The target is the CRISPR system Cms protein Csm2 from Gammaproteobacteria.

Target sequence: MNYSGSNRRSGRHEDAPQIDVSLIDFSAKDSRLFDEVANQSAQVISEPQLKDANKSTQLRGFYNEVVIWDQKIRQNPEKYTEYLPLVKMLNAKVAYARGRKLVDDNFLTLIRHCISQLDDNDKQSLYTFKLFLEAVMGFHKMYAKK

Starting minibinder sequence: QRLTPEEYLARISPADAETLKRLVREGNTDGFFEYLGTVMQRINDAAGVSDDDAEAFFSNKEEYNLFIYRLRARLAQ

A model of the two together, with the target as the first chain:
């Protein structure tokens, strides 16, 4: 009965970009990570697939946790391998947020990929994660609607 | 109000516990925490726990660490 495709006029395929995590490599020591790559990630996150998802408060919550873990590991570097499984608990937090529709699949894919880049043998990878999220947050402010 | 570690542990279904145990056996830490997040979301939804209370639980490192420690101990059996 209802047609004019009003339910299908979302333009969903064109209005819902997909996150590309292929250039997010915390081992590569590539300065583009904190510029071009972070910028592209922020652009995608700022165009959520779900209404009201990916707000800056969500991104800041994850960033703040990474900052806390970076500080703890700086204070106790010998405990990195002991603490790293606890950092990976962020995967639970982001999956929870997705189930509540607070974040979308792009946000979940981004965070899960970043955590997968944490190297058991290189605590610098956690510091890189912190800097990457900091850059994403900076660019996200540019794209988030006021 | 938010659930305690003991309340979460009591509400994990046998089927979910078996999935979590398998992920531990496989050494799939990222998958373990991702699946656990979905389990906690379902438990909180069923219990009427608000998003703010859920966030408070994730942010309380002592409480969350205690929960994970006890969960891993149960799954090792």
């Amino acid at each position: 009965m209802n047609y004019s495709g009003s339910n299908r006029r979302s333009g969903r395929h064109e209005d819902a970009p997909q996150i590309d995590v292929s250039l997010i490599d915390f081992s590569a020591k590539d300065s583009r990570l904190f510029d071009e790559v972070a910028n592209q990630s922020a652009q995608v996150i700022s165009e959520p697939q779900l209404k009201d998802a990916n707000k800056s408060t969500q991104l800041r919550g994850f960033y703040n946790e990474v900052v806390i873990w970076d500080q703890k590991i700086r204070q106790n570097p010998e405990k990195y391998t002991e603490y790293l499984p606890l950092v990976k608990m962020l995967n639970a937090k982001v999956a929870y947020a997705r189930g509540r529709k607070l974040v979308d699949d792009n946000f979940l894919t981004l965070i899960r990929h970043c955590i997968s880049q944490l190297d058991d043998n290189d605590k610098q990878s956690l510091y890189t994660f912190k800097l990457f999220l900091e850059a994403v947050m900076g660019f996200h402010k540019m794209y988030a609607k006021k | 109000q938010r659930l305690t570690p003991e309340e979460y542990l009591a509400r994990i279904s046998p089927a979910d516990a078996e999935t979590l145990k398998r992920l531990v056996r496989e050494g799939n830490t990222d998958g373990f925490f991702e699946y656990l997040g979905t389990v906690m979301q379902r438990i909180n939804d069923a219990a009427g726990v608000s998003d703010d209370d859920a966030e408070a639980f994730f942010s309380n490192k002592e409480e969350y660490n205690l929960f994970i420690y006890r969960l891993r101990a149960r799954l090792a059996q």

All structures and binding changes described here are computed predictions, not laboratory measurements.

## Variant 1

Q: How does D30N+F58N, in binder helices 3 and 4, compare with the starting design, the initial reference?

A: It is predicted to bind far worse. In the reference, binder D30 forms a salt bridge with target K88 and a hydrogen bond with N91, while binder F58 rests against target A92, K93 and Y96. The variant cannot be placed reliably on the target. Losing the charge, the aromatic ring or both may be responsible.

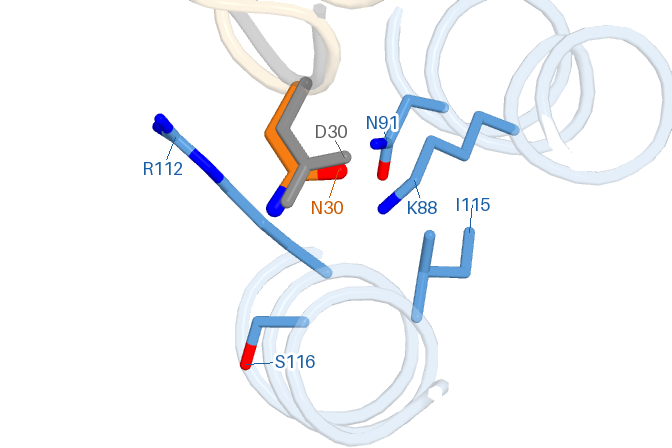
D30N overlaid on the reference pose, with the old side chain gray, the new one orange and target residues, including K88, N91 and R112, blue. Throughout, dashed lines are the polar contacts of just the one model drawn; only those that persist from model to model count as bonds in the text.

## Variant 2

Q: What does T29I+F58Y, in the same two helices, do to the starting design?

A: It is predicted to impair binding severely. Binder T29 has no stable target partner, so suspicion falls on position 58, where tyrosine's hydroxyl may fit poorly beside target A92, K93 and Y96. The variant's pose is too uncertain to confirm this.

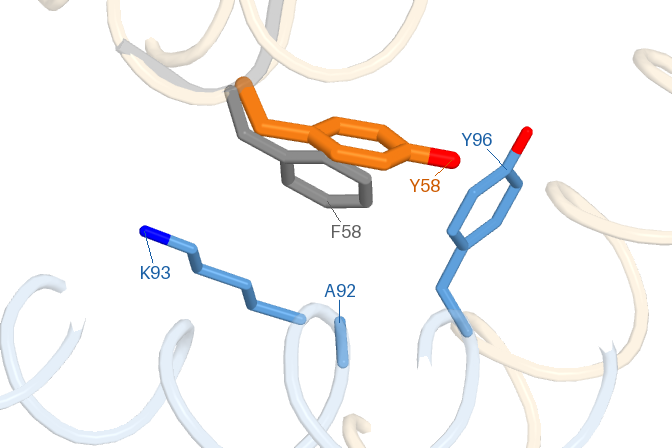
F58Y overlaid on the reference pose, beside target A92, K93 and Y96.

## Variant 3

Q: How does F58L+Y69K, in binder helices 4 and 5, fare?

A: A weaker binder is expected, though the drop is smaller than the previous two. Binder Y69 makes no consistent target contact. Leucine keeps position 58 hydrophobic and may partly replace the ring, but there is no dependable pose to show it.

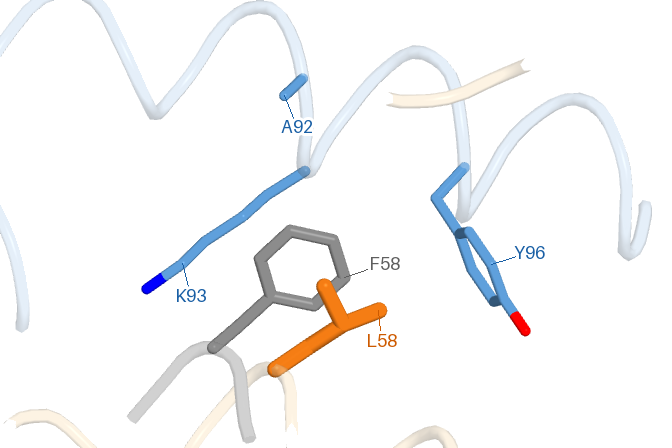
F58L beside target A92, K93 and Y96.

## Variant 4

Q: What follows from G37P+F58M, in binder helices 3 and 4?

A: Predicted binding is much worse, and the starting design remains the reference. Binder G37 only grazes target A92, A95 and Y96. Proline lacks the backbone amide hydrogen that helices use and could distort this stretch, while methionine gives up the flat surface of F58. With no clear pose, either explanation is possible.

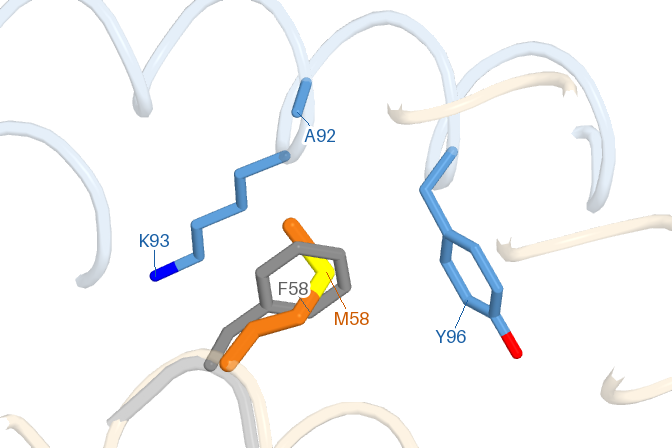
F58M superimposed on the reference pose, with target A92, K93 and Y96.

## Variant 5

Q: What is the effect of T19E+T38W, in binder helices 2 and 3?

A: The pair is predicted to improve binding greatly, and this variant becomes the reference. Where binder T38 only brushes target A95, W38 lies against A95, R98 and G99. Binder D30 also gains contact with target R112, while binder F58 loses target A92.

Position 19 has no stable target contact before or after, so tryptophan is the likelier cause, although it is not tested alone. Small alanine and glycine residues plausibly leave room for its broad ring against the target helix.

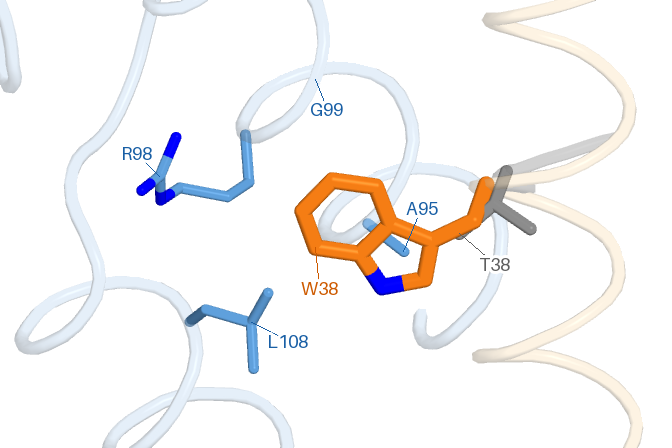
T38W with target A95, R98, G99 and L108.

## Variant 6

Q: How does E34D+D45F, both in binder helix 3, compare with this reference?

A: It is expected to be a far weaker binder. In the reference, binder E34 forms a salt bridge with target R112, and binder D45 forms one with target R100. The shorter aspartate may not reach R112, and phenylalanine cannot supply a charge for R100. The variant has no trustworthy pose in which to check this.

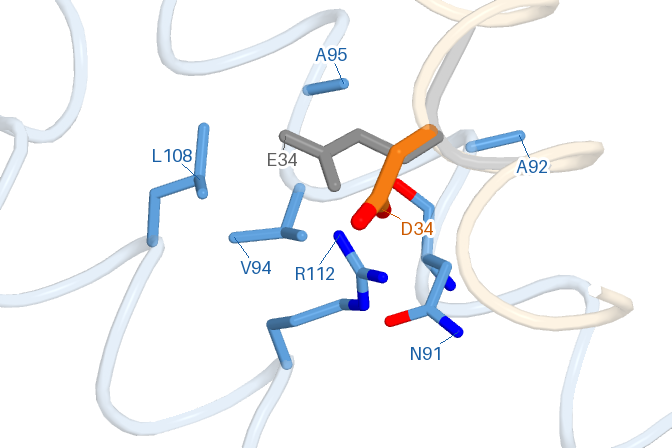
E34D overlaid on the reference pose, near target N91, A95, L108 and R112.

## Variant 7

Q: What happens with F33M+Q41P, also in binder helix 3?

A: Binding is predicted to be greatly impaired. Binder F33 sits against the target stretch from K88 to A92, where M33 touches just M89 and A92. Binder Q41 lies along target Y96, G99 and R100, and P41 loses G99.

Binder T29, D30 and N44 also lose packing, against target K88, R112 and Y96 respectively, although binder E34 and D51 gain contacts. Such scattered changes suggest that the helix sits differently, perhaps bent by proline or less supported without the ring.

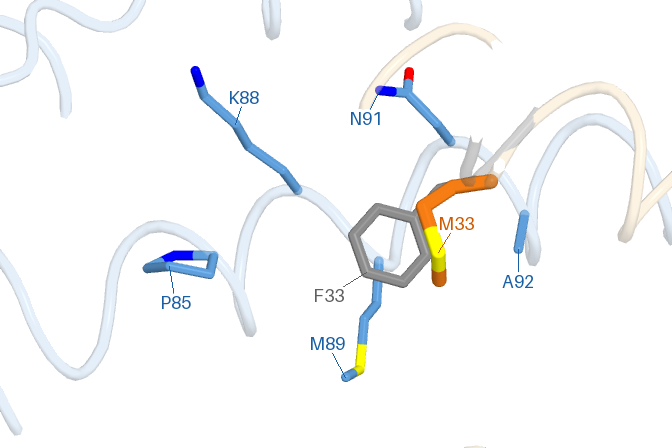
F33M among target P85, K88, M89, N91 and A92.

## Variant 8

Q: Does D30V+E34D, one turn apart in binder helix 3, change the prediction?

A: Yes, it is predicted to bind much worse, with no reliable placement. Binder D30 engages target K88, N91 and R112 in the reference, and valine can form neither its salt bridge nor its hydrogen bond. Shortening binder E34 may further loosen the hold on R112.

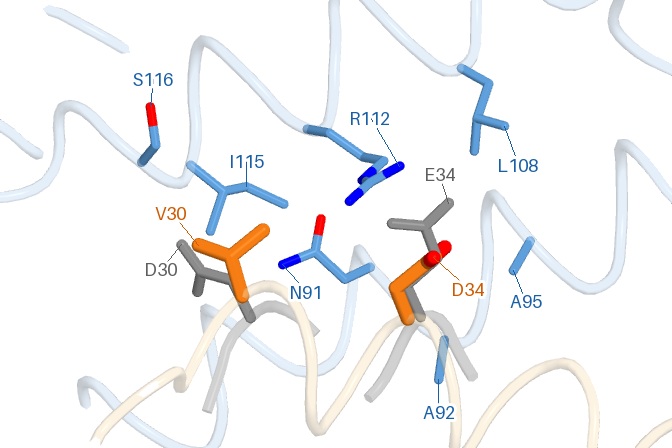
D30V+E34D near target N91, A95, L108 and R112.

## Variant 9

Q: What comes of E34D+D45E, which exchanges two acids in binder helix 3?

A: A much weaker binder is expected. Both charges survive, yet the pose becomes uncertain. The reference's salt bridges, binder E34 to target R112 and binder D45 to target R100, may therefore depend on side-chain length, though this pair cannot show which is more sensitive.

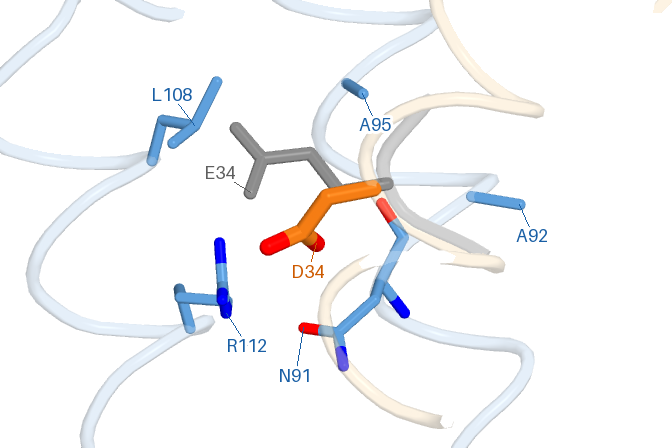
E34D superimposed on the reference pose, with target N91, A92, A95, L108 and R112.

## Variant 10

Q: How does the binder respond to E34R+F58W, in helices 3 and 4?

A: These mutations are predicted to impair binding sharply, leaving no well-defined pose. Arginine at binder position 34 would face target R112 with a like charge, replacing a salt bridge. Tryptophan may also be too bulky where binder F58 meets target K93 and Y96.

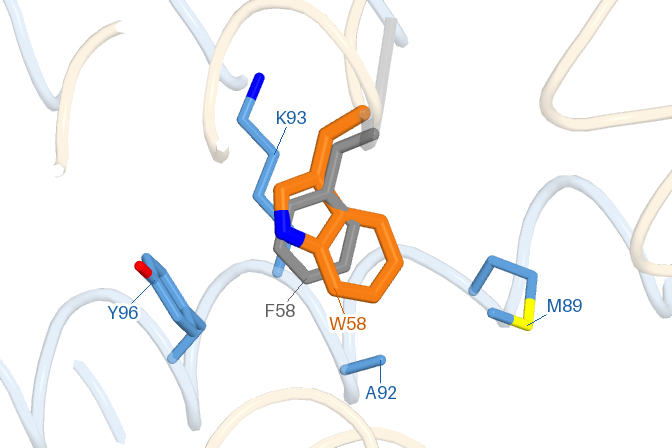
F58W beside target M89, A92, K93 and Y96.

## Variant 11

Q: What does D30S+N44R, at widely separated sites in binder helix 3, do?

A: The variant is predicted to bind far worse. Serine removes the charge that binder D30 offers target K88. Binder N44 both touches and hydrogen-bonds to target Y96, and a long, positive arginine may fit badly there, near target R100. Both readings are tentative because the pose is unresolved.

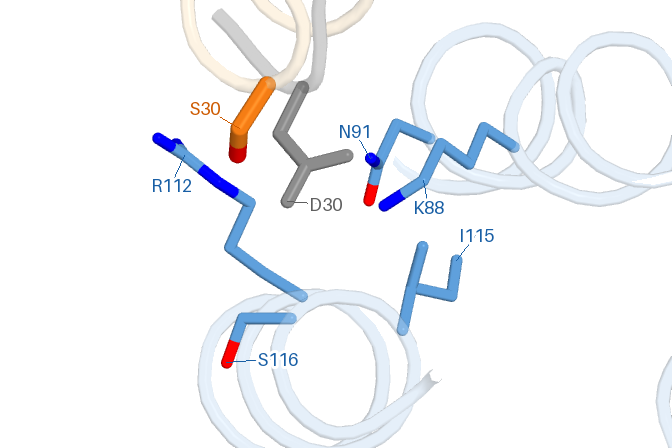
D30S overlaid on the reference pose, near target K88, N91 and R112.

## Variant 12

Q: How does Q41E+K61V, in binder helices 3 and 5, fare?

A: It is predicted to bind better and becomes the reference. Binder E41 keeps glutamine's contacts with target Y96, G99 and R100 and adds a salt bridge to R100. Binder K61 had a salt bridge with target E65, whereas V61 has no regular partner. A plausible reading is that glutamate adds a useful charge with little change in shape, and that the bridge to E65 is dispensable.

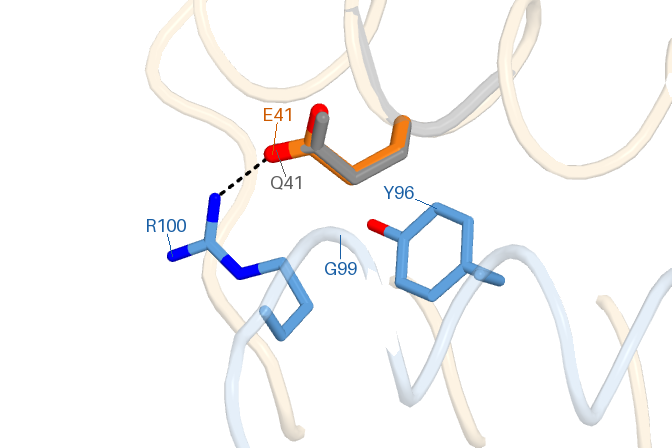
Q41E with target Y96, G99 and R100.

## Variant 13

Q: What is the result of T29I+N65V, in binder helices 3 and 5?

A: This is expected to be a far stronger binder, and it takes over as the reference. Binder T29 only skims target K88, whereas I29 settles against it. Binder N65 lightly touches target L86 and M89, whereas V65 packs against M89. Binder F58 meanwhile loses target K93.

Branched hydrophobic side chains probably suit methionine and the hydrocarbon part of lysine, but neither mutation is isolated. T29I also appears in variant 2, which points further toward F58Y as the problem there.

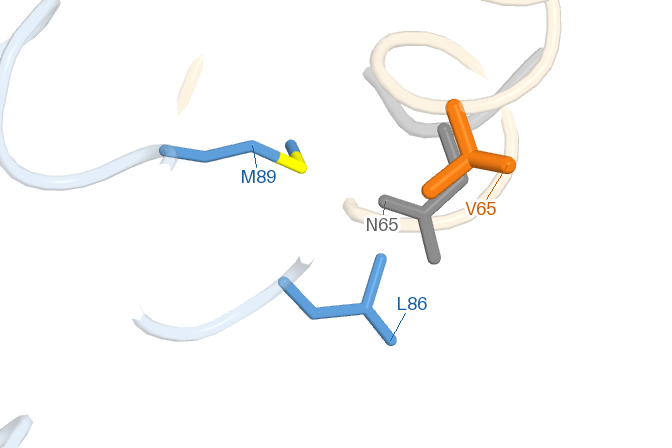
N65V beside target L86 and M89.

## Variant 14

Q: How does E55M+F58L, both in binder helix 4, compare with the updated reference?

A: It is predicted to bind worse. Binder E55 forms a salt bridge with target K93 but also lies near the like charge of target E65. M55 gives up both and touches target Y96. Binder L58 keeps the Y96 contact of F58 and adds K93, binder S59 hydrogen-bonds to K93, and binder D51 gains packing against target R100.

These gains do not explain the decline. The lost salt bridge or aromatic ring may outweigh them.

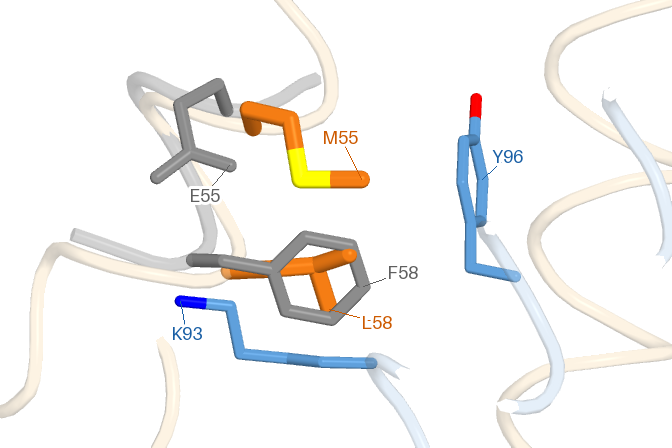
E55M+F58L with target K93 and Y96.

## Variant 15

Q: What does E34D+F58K, in binder helices 3 and 4, bring?

A: It is predicted to impair binding heavily, and no credible pose emerges. Shortening binder E34 again threatens the bridge to target R112. Lysine replaces the ring resting on target Y96 and could put a positive charge near target K93. Every variant containing E34D fares badly, but each also carries another mutation at the interface.

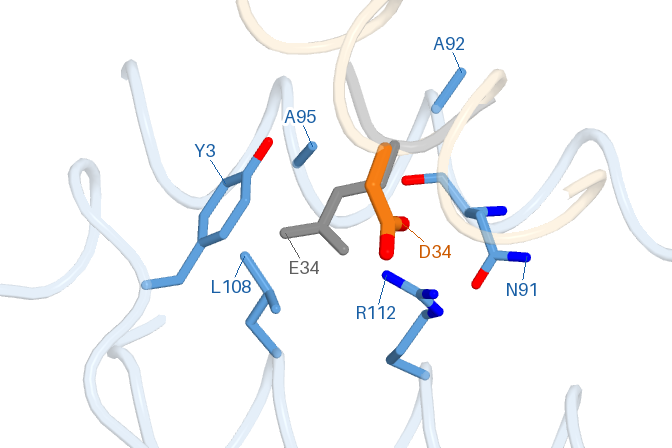
E34D overlaid on the reference pose, near target N91, A95, L108 and R112.

## Variant 16

Q: What is the outcome of Y35I+N44W, both in binder helix 3?

A: A far weaker binder is expected. Binder W44 still touches target Y96 but lacks asparagine's hydrogen bond. Binder E41 loses its salt bridge to target R100, and binder D30 and W38 lose target R112 and L108 respectively, although binder F33, F58 and V61 gain contacts.

The bulky tryptophan may shift the helix. Position 35 has no lasting target contact in either form, but changing it could disturb the binder's own fold.

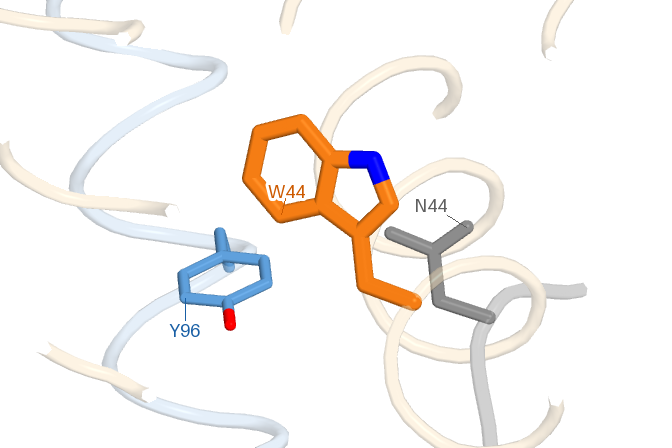
N44W beside target Y96.

## Variant 17

Q: What happens with N44D+F58L, in binder helices 3 and 4?

A: The variant is predicted to bind much worse, and it adopts a different pose. Binder N44 hydrogen-bonds to and rests on target Y96, whereas D44 forms a salt bridge with target R100. Binder L58, like F58, touches Y96. The added acid may draw the binder out of position, though F58L could contribute. A new salt bridge alone does not guarantee a better interface.

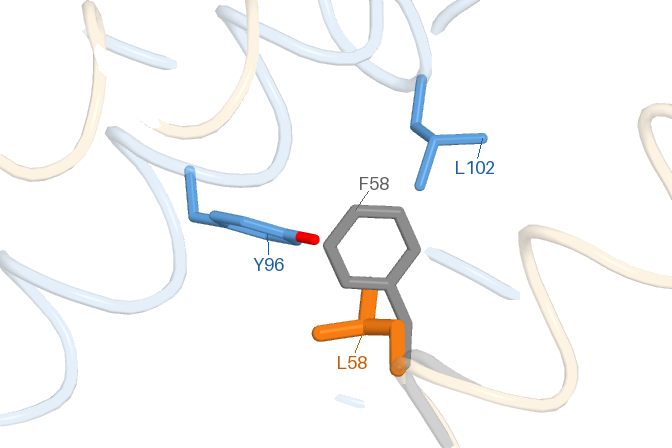
F58L with target Y96 and L102, showing the reference binder overlaid on the variant's pose.

## Variant 18

Q: How does E34Q+W38M, one turn apart in binder helix 3, fare?

A: It is predicted to impair binding greatly, so the reference stands. Binder Q34 touches target N91 and R112 but cannot form glutamate's salt bridge. In the reference, binder W38 spans target A95, R98, G99 and L108, while M38 hardly reaches A95. Binder D30 also loses target R112, and new contacts by binder F33, F58 and V61 apparently do not compensate. The missing charge and the missing ring are both plausible causes.

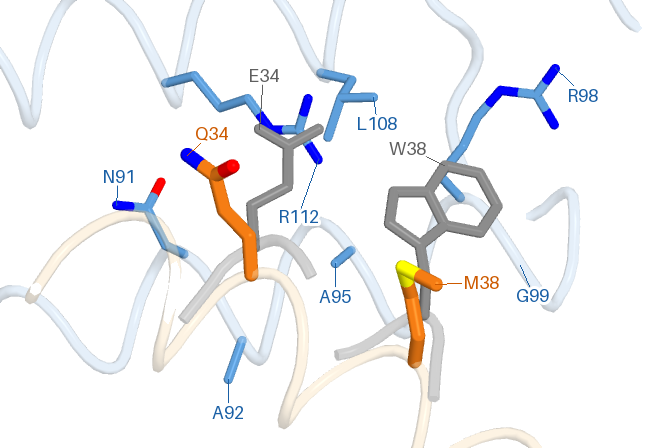
E34Q+W38M with target N91, A95, R98, G99, L108 and R112.

## What the predictions favor

The best design overall is variant 13, which carries T19E+T29I+T38W+Q41E+K61V+N65V. It is predicted to bind far better than the starting design, with a confidently modelled interface.

Final sequence: QRLTPEEYLARISPADAEELKRLVREGNIDGFFEYLGWVMERINDAAGVSDDDAEAFFSNVEEYVLFIYRLRARLAQ

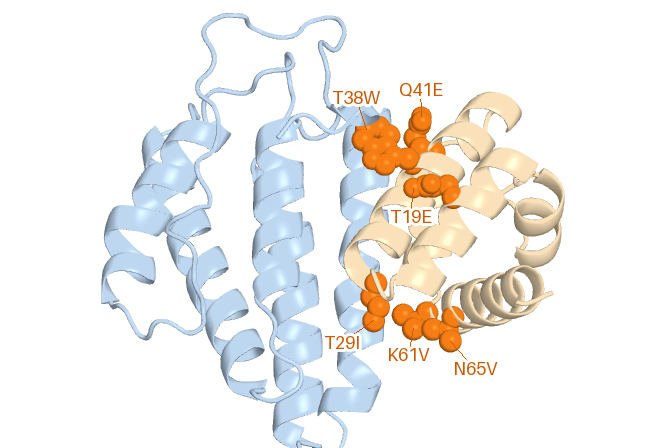
The final complex, with the target pale blue, the binder pale orange and side chains that differ from the start as orange spheres.

The predictions favor a binder whose helix 3 presents acids to the target's basic residues: D30 to target K88, E34 to target R112, and E41 and D45, joined by D51 from helix 4, to target R100. Binder E55 adds a bridge to target K93.

Around these charges, they favor hydrophobic packing. A broad aromatic ring at binder position 38 covers target A95, R98, G99 and L108, while binder I29, F33, Y64 and V65 cover the patch formed by target K88 and M89. Target Y96 is surrounded by binder M40, E41, A54 and F58, with a small, neutral N44 supplying a hydrogen bond. Binder E19 and V61 are carried along without an evident interface role.

Because the mutations come in pairs, the cautions are inferences. The predictions disfavor removing the charge of binder D30, shortening, neutralizing or reversing E34, placing proline in helix 3, making position 44 bulky or charged, and replacing the rings of F33, W38 or F58. They favor keeping that core intact while extending light contacts with hydrophobic side chains and adding a complementary charge where the shape already fits.